Engineer: The target is holo-[acyl-carrier-protein] synthase from Bacillales, and the binder is a nanobody. Residues are numbered straight along each chain, not by an antibody scheme.
Target sequence: MIEGTGIDVIEIERVEKAGKRLAERVLTDMERQEFERLEGRRRWEYLAGRYCVKEAYAKANGTGIGTNVSFQDITTVRSENGRPYLTVRREARRLHVSISHTHDLACAQVIIES
Starting nanobody: EVQLQASGGGLVQAGGSLRLSCAASGSFLSAFESAWYRQSPGKERELVAKSRNGAISYADSVKGRFTISNDAAKNTVDLQMNSLKPEDTAVYYCNAQVIVLEKGELILKDVWGQGTQVTVSS

This is the structural model for those sequences.
């Protein structure tokens, strides 16, 4: 049963202008290891995508970031075949995530299923 | 590479107890999920207990009798089995989904241990 859905969209340029301060606030220690290996445009696309995922989860869950869940509780990983998976501290429900970019925008969708 | 080793099986009388242990070796950043499965002859493998990001669940047939726990000092996931019944006779397998860093990417790997036999006599 679908218990919630959320979507978020952000301009990659805004993420780049916010820079490493945003990365420090948004990314988990594990995600930072991926971020630090990226350069140029791919670095900011990565951060924008991860930011969108976390905001989309909060919307799907019906809460804001910082009330019941923090940025540090949410980590995006990949399966061996490259599909994104979302892990959230103390979250046992099945989560589905999709991430996309254009030249200018990043977006993500999260579906929470029981 | 990450490897799991299950141990602690054996022969026990009905009503008895056993403690299974699943030891992880190799390099990984974090365990996302740890689980115990079992398989009786002629049946499909079934989930017994799961710990997923701190959320614990059990199969109905073992609730109140089995307890899954982590031992961080030993890097193990244990299954305490109390009030054992002949129906609990099976090969028990541990499973973990772990996060590793490969080629600069966070990868979720699904890892299985070899089985350990539990036999409960009446």
């Amino acid at each position: 049963m679908i218990e919630g859905t959320g979507i978020d969209v952000i301009e990659i340029e805004r993420v780049e202008k916010a820079g490493k301060r945003l990365a420090e606030r948004v990314l988990t220690d594990m995600e930072r290891q991926e971020f630090e290996r990226l350069e140029g445009r791919r670095r900011w696309e990565y951060l924008a995508g991860r930011y969108c995922v976390k905001e989309a989860y909060a919307k799907a869950n019906g809460t804001g970031i910082g009330t019941n869940v923090s940025f540090q509780d949410i980590t995006t990983v990949r399966s061996e075949n490259g599909r994104p998976y979302l892990t959230v501290r103390r979250e046992a429900r099945r989560l589905h995530v999709s991430i996309s970019h254009t030249h200018d925008l990043a977006c993500a969708q999260v579906i929470i299923e029981s | 590479e990450v490897q799991l080793q299950a141990s602690g099986g054996g022969l026990v009388q009905a009503g008895g107890s056993l403690r299974l242990s699943c030891a992880a070796s190799g390099s990984f950043l974090s365990a996302f999920e740890s689980a115990w499965y079992r398989q009786s002859p002629g049946k499909e493998r079934e989930l017994v207990a799961k710990s997923r990001n701190g959320a614990i669940s059990y199969a109905d047939s073992v609730k109140g009798r089995f307890t899954i726990s982590n031992d961080a000092a030993k890097n193990t996931v244990d299954l305490q089995m109390n009030s054992l019944k002949p129906e609990d006779t099976a090969v028990y397998y541990c499973n973990a989904q772990v996060i590793v860093l490969e080629k600069g990417e966070l990868i979720l790997k699904d890892v299985w241990g070899q089985g350990t036999q539990v036999t409960v006599s009446s």
How does the starting design sit?

Analyst: Everything here is computed: structures of the complex are predicted, and each edit is judged by how the predicted interface scores, with nothing measured. In the model, the third binder loop (CDR3) does most of the work. Its Leu106 nestles against target Met30, Glu31, Glu34 and Val77, while its backbone hydrogen-bonds to Glu34 and to the backbone of Arg78. Nearby, Ile99 touches Met30 and Val77, Leu101 meets Gln33, Leu108 lies on Tyr85, and Ile107 and Lys109 contact Glu80. From CDR1, Leu29 and Ser30 touch Met30 and Phe32 touches Thr87. From CDR2, Asn53 hydrogen-bonds to the backbones of Val88 and Arg90, and Ala55 rests on Ala92.

Engineer: Take I107L with L108F, two neighbours in CDR3. What happens?

Analyst: The design ranks worse, so the parent sequence stays. Ile107 was against target Glu80 and Leu108 against Tyr85, with a backbone bond to Arg78. The model no longer places either new side chain reliably, so the contacts don't say which edit costs more.

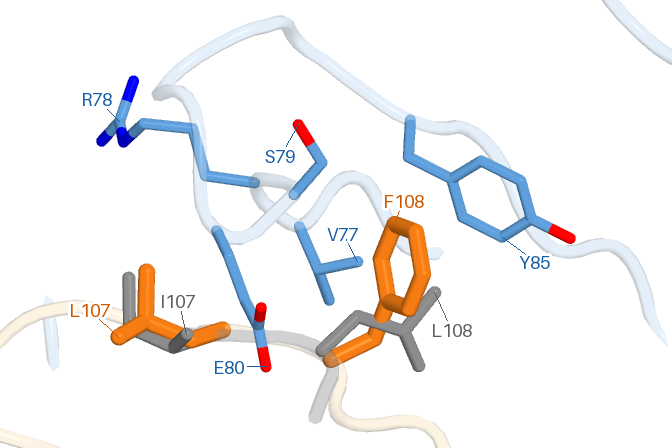
Close-up of edits I107L and L108F near target Val77, Arg78, Ser79, Glu80 and Tyr85, with old side chains gray, new ones orange and target residues blue. Here and below, any dashes link polar atoms that lie close in one sampled model; the text counts only contacts that most of the models share.

Engineer: Next, E105K and L106K on the same parent. How does a pair of lysines fare?

Analyst: It is predicted to bind much more weakly, and it is dropped. Glu105 had only a glancing contact with target Glu34 and Arg78, but Leu106 was buried among Met30, Glu31, Glu34 and Val77. Neither lysine gets a dependable position. A likely reason is that a charged chain is a poor partner for Met30 and Val77, though the pair can't be split.

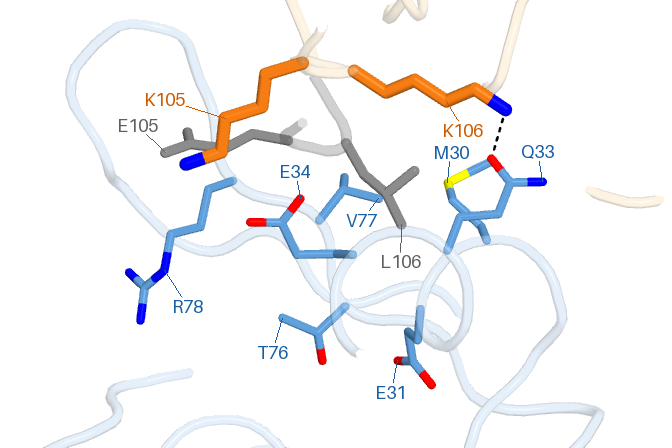
Close-up of edits E105K and L106K, with target Met30, Glu31, Gln33, Glu34, Thr76, Val77 and Arg78.

Engineer: L106Y changes that position alone. Where does it land?

Analyst: Far behind the parent sequence in the prediction, so Leu106 stays. This time one edit carries the whole loss. The leucine's contacts with target Met30 and Val77 give way to a tyrosine the model cannot place with confidence, perhaps because the ring is too bulky for the space.

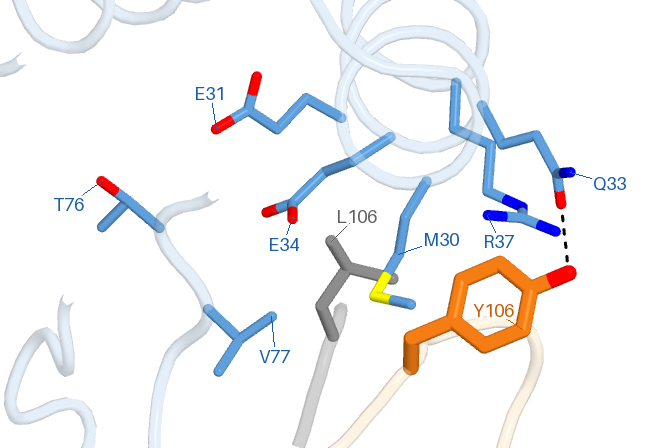
Close-up of edit L106Y, with target Met30, Glu31, Gln33, Glu34, Arg37, Thr76 and Val77.

Engineer: Now S30M in CDR1 together with I107T in CDR3.

Analyst: This design is inferior by a wide margin in the score, and neither edit is kept. Ser30 touched target Met30 and Ile107 touched Glu80; their replacements have no reliable placement. Threonine offers less greasy surface than isoleucine, which may contribute, but the contacts leave the size of the drop unexplained.

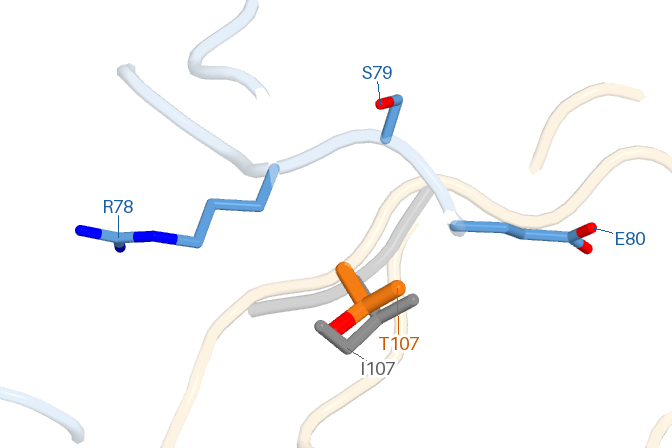
Close-up of edit I107T, with target Arg78, Ser79 and Glu80.

Engineer: F32T and L101M, one in CDR1 and one in CDR3?

Analyst: The design is predicted to bind better, and both edits carry forward into a new parent sequence. Thr32 still touches target Thr87, and Met101 still lies on Gln33. Meanwhile the unchanged Asn53 gains side-chain hydrogen bonds to Thr87 and to the backbone of Glu91. Perhaps the smaller Thr32 leaves Asn53 more room, but the two edits are not separated.

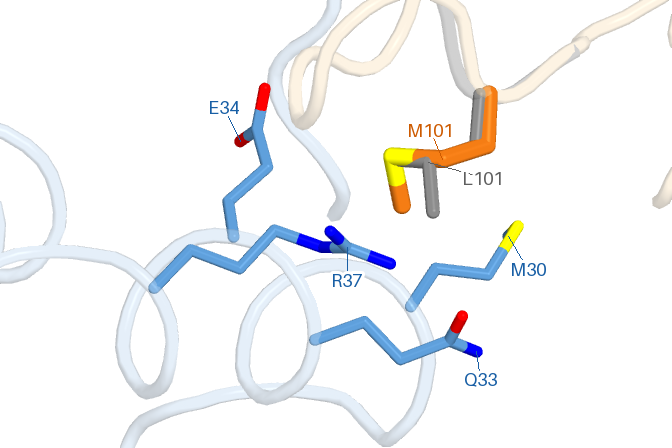
Close-up of edit L101M, with target Met30, Gln33, Glu34 and Arg37.

Engineer: On that parent, T32S and G104S.

Analyst: It comes out behind in the prediction, so Thr32 and Gly104 remain. Ser32 keeps only a faint touch on target Thr87, and Asn53 loses its hydrogen bond to that residue. Ser104 does gain contact with Arg37, which evidently doesn't compensate. Serine lacks threonine's methyl group, a plausible cause of the weaker contact.

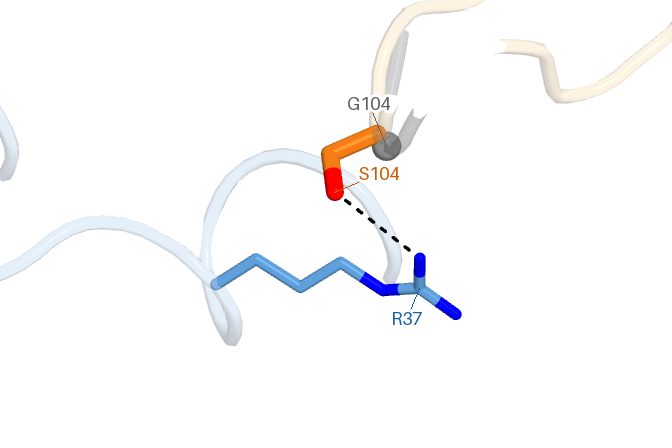
Close-up of edit G104S beside target Arg37.

Engineer: L106D with L108V?

Analyst: Predicted to bind far more weakly; the parent sequence is unchanged. Both leucines had settled positions, Leu106 by target Met30 and Val77 and Leu108 by Tyr85, and neither replacement does. Aspartate brings a negative charge close to Glu31 and Glu34, a probable penalty, although the valine's share is unknown.

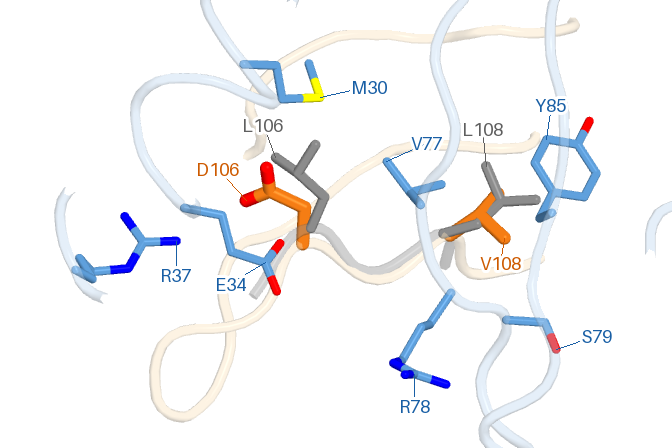
Close-up of edits L106D and L108V, with target Met30, Glu34, Arg37, Val77, Arg78, Ser79 and Tyr85.

Engineer: M101R, by itself. Does the charge matter?

Analyst: The design ranks worse, and Met101 stays. Arg101 keeps the contact with target Gln33 and adds a hydrogen bond to the backbone of Met30. Around it, though, binder Glu105 now sits near Glu34, like charge facing like, and Leu106 loses its contact with Glu34. That disturbance may outweigh the new bond.

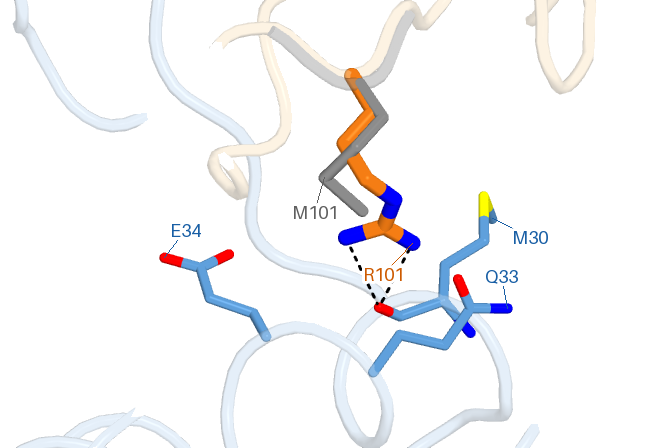
Close-up of edit M101R, with target Met30, Gln33 and Glu34.

Engineer: M101L and L106G together?

Analyst: This one is much inferior by the score and is set aside. Leu101 has only a marginal hold on target Gln33. Gly106 keeps the backbone bond to Arg78 but loses the contacts with Met30, Glu31, Glu34 and Val77, as expected when a side chain is removed. The edits came as a pair, so the loss can't be divided.

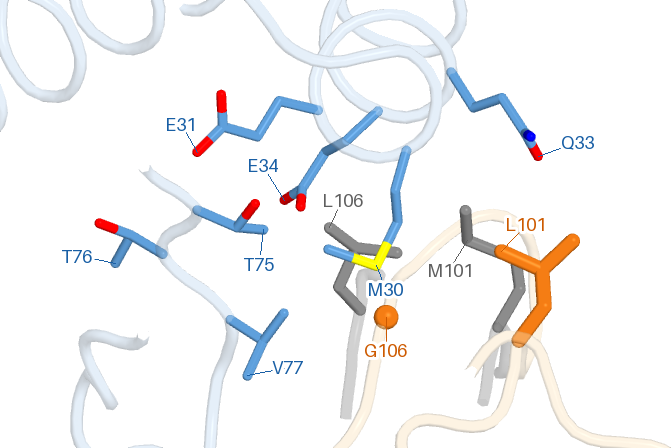
Close-up of edits M101L and L106G, with target Met30, Glu31, Gln33, Glu34, Thr75, Thr76 and Val77.

Engineer: L108I keeps the size and greasiness. What changes?

Analyst: Practically nothing: the design ranks level with the parent sequence, which keeps Leu108. Ile108 stays on target Tyr85, reaches Val77 and holds the backbone bond to Arg78, while binder Gln97 gains a hydrogen bond to Tyr85. Similar size and polarity probably make the two interchangeable here.

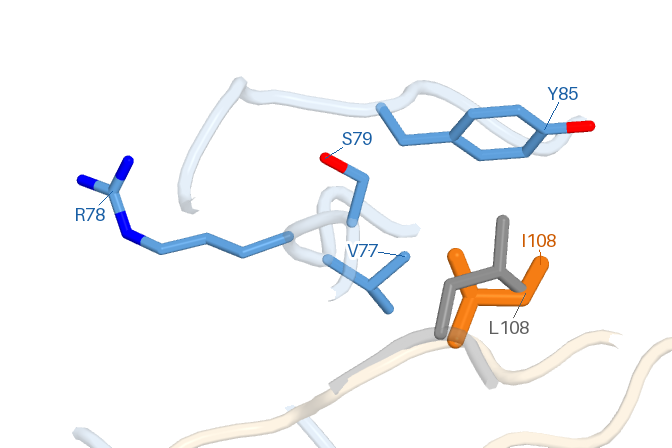
Close-up of edit L108I, with target Val77, Arg78, Ser79 and Tyr85.

Engineer: N53Y in CDR2 and E105H in CDR3?

Analyst: Predicted to bind worse, so neither is adopted. Asn53 had hydrogen bonds to target Thr87 and the backbone of Glu91; Tyr53 lies against Val88 and Arg89 instead. Binder Arg52 picks up a bond to the Glu91 backbone, and His105 touches as lightly as Glu105 did. Losing the asparagine's polar contacts is the likelier cause.

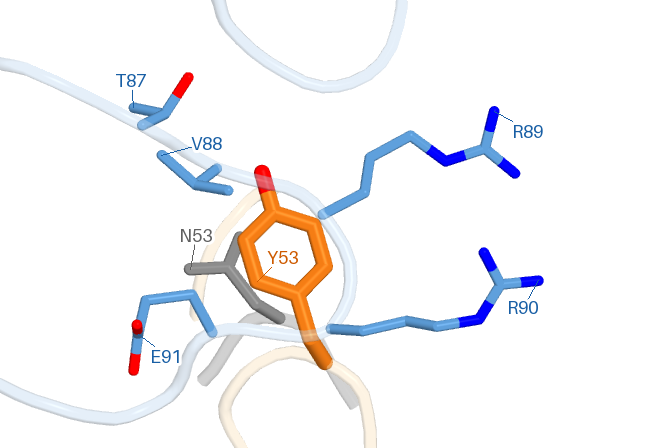
Close-up of edit N53Y, with target Thr87, Val88, Arg89, Arg90 and Glu91.

Engineer: S30E and R52K?

Analyst: The design comes out ahead in the prediction, and both edits join the parent sequence. Ser30 had no lasting contact in that parent, whereas Glu30 rests on target Met30. Lys52 stays on Ala92, as Arg52 did. A negative charge may suit the nearby target arginines, but these contacts alone explain little, and the credit is shared.

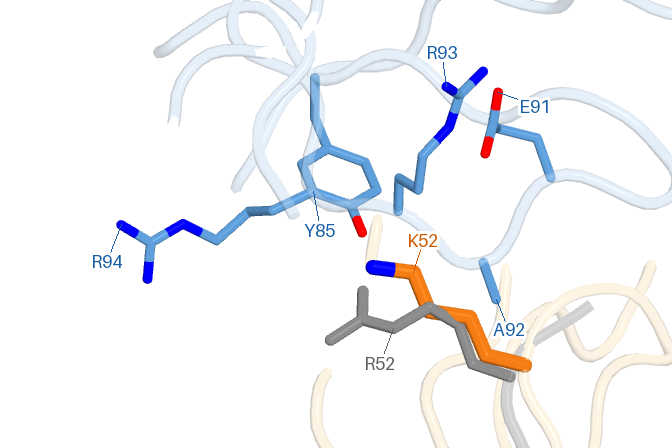
Close-up of edit R52K, with target Tyr85, Glu91, Ala92, Arg93 and Arg94.

Engineer: L29R with K109S?

Analyst: It ranks worse, and the parent sequence holds. Arg29 stays on target Met30 and gains a hydrogen bond to Gln33. Ser109, however, has no steady contact where Lys109 met Glu80, and Ile107 also comes away from Glu80. Losing a positive charge beside that glutamate is a reasonable suspect.

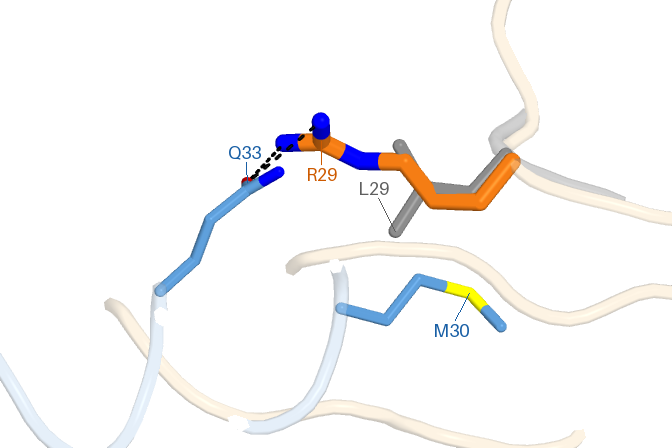
Close-up of edit L29R, with target Met30 and Gln33.

Engineer: L29N and E102G?

Analyst: Behind again in the prediction, so Leu29 and Glu102 are retained. Asn29 still touches target Met30, and position 102 has no steady contact before or after. Asparagine's polar side chain may suit Met30 less well than leucine, but the contacts barely register a difference.

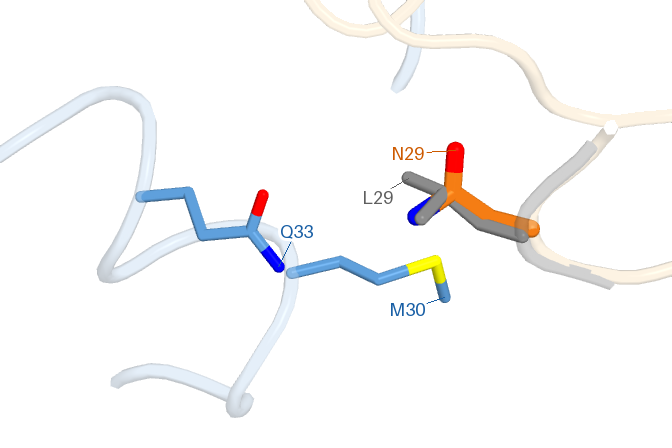
Close-up of edit L29N, with target Met30 and Gln33.

Engineer: N53T and L108W?

Analyst: The design is predicted to bind far more weakly and is not kept. Thr53 holds only the bond to the backbone of target Glu91, losing those to Thr87, Val88 and Arg90. Trp108 actually adds contact with Ser79. The lost polar contacts at 53 are the likelier problem, though the tryptophan can't be cleared.

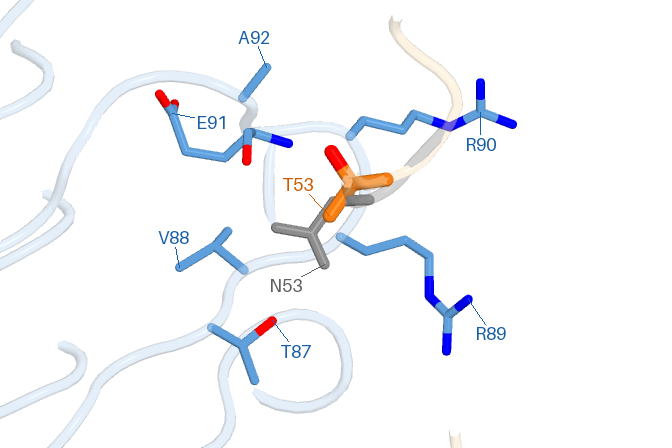
Close-up of edit N53T, with target Thr87, Val88, Arg89, Arg90, Glu91 and Ala92.

Engineer: A55V in CDR2, alone?

Analyst: It is superior by the score, and Val55 is carried forward. Ala55 only grazed target Ala92; Val55 lies against both Ala92 and Arg90. The larger greasy side chain presumably fills space the alanine left open, and as a single edit it earns the gain itself.

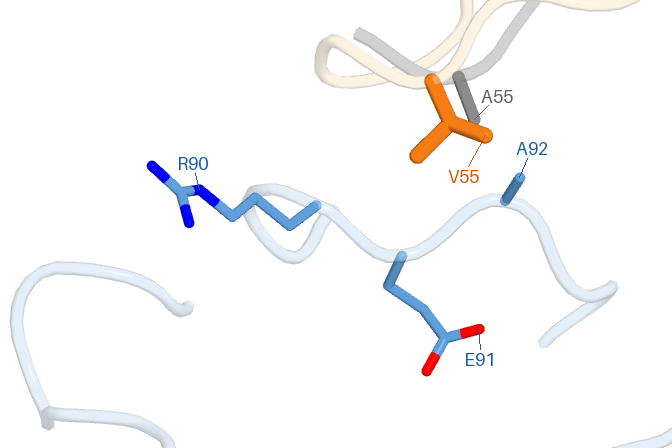
Close-up of edit A55V, with target Arg90, Glu91 and Ala92.

Engineer: Which design stands best overall, and what is in it?

Analyst: The last one, carrying S30E, F32T, R52K, A55V and L101M. It is predicted to bind far better than the starting design, with a confidently modelled interface. There Glu30 forms a salt bridge with target Arg89, Lys109 forms one with Glu80, and Lys52 hydrogen-bonds to the backbone of Ala92.
Final nanobody: EVQLQASGGGLVQAGGSLRLSCAASGSFLEATESAWYRQSPGKERELVAKSKNGVISYADSVKGRFTISNDAAKNTVDLQMNSLKPEDTAVYYCNAQVIVMEKGELILKDVWGQGTQVTVSS

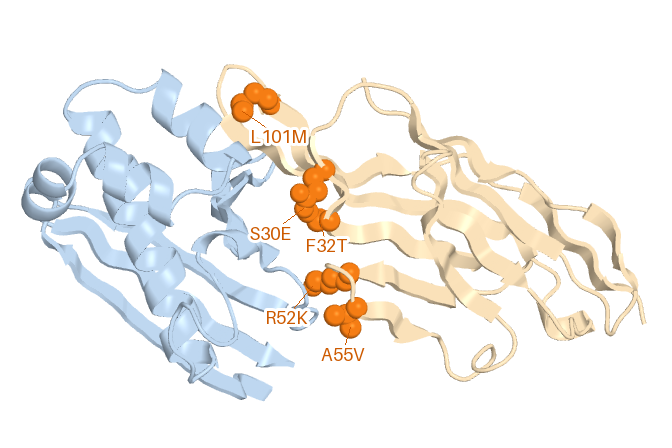
The whole final complex, target pale blue and binder pale orange, with side chains that differ from the start as orange spheres.

Engineer: So what does this target want from a binder?

Analyst: The predictions favor leucine at 106 above all, facing target Met30 and Val77: lysine, tyrosine, aspartate and glycine all fall far behind, and tyrosine does so alone. At 108 they accept leucine or isoleucine beside Tyr85; phenylalanine, valine and tryptophan appear only in losing pairs. Position 101 favors an uncharged, flexible methionine over arginine near Gln33. Position 53 favors asparagine, whose side chain bonds along the Thr87 to Glu91 stretch, and 55 favors valine over alanine.

More tentatively, because the edits came in pairs, they favor leucine at 29, glutamate at 30 near Arg89, threonine at 32, lysine at 52, isoleucine at 107, and lysine at 109 opposite Glu80. What to avoid is charge or bulk at 106, and trading away Asn53's hydrogen bonds for greasy contact.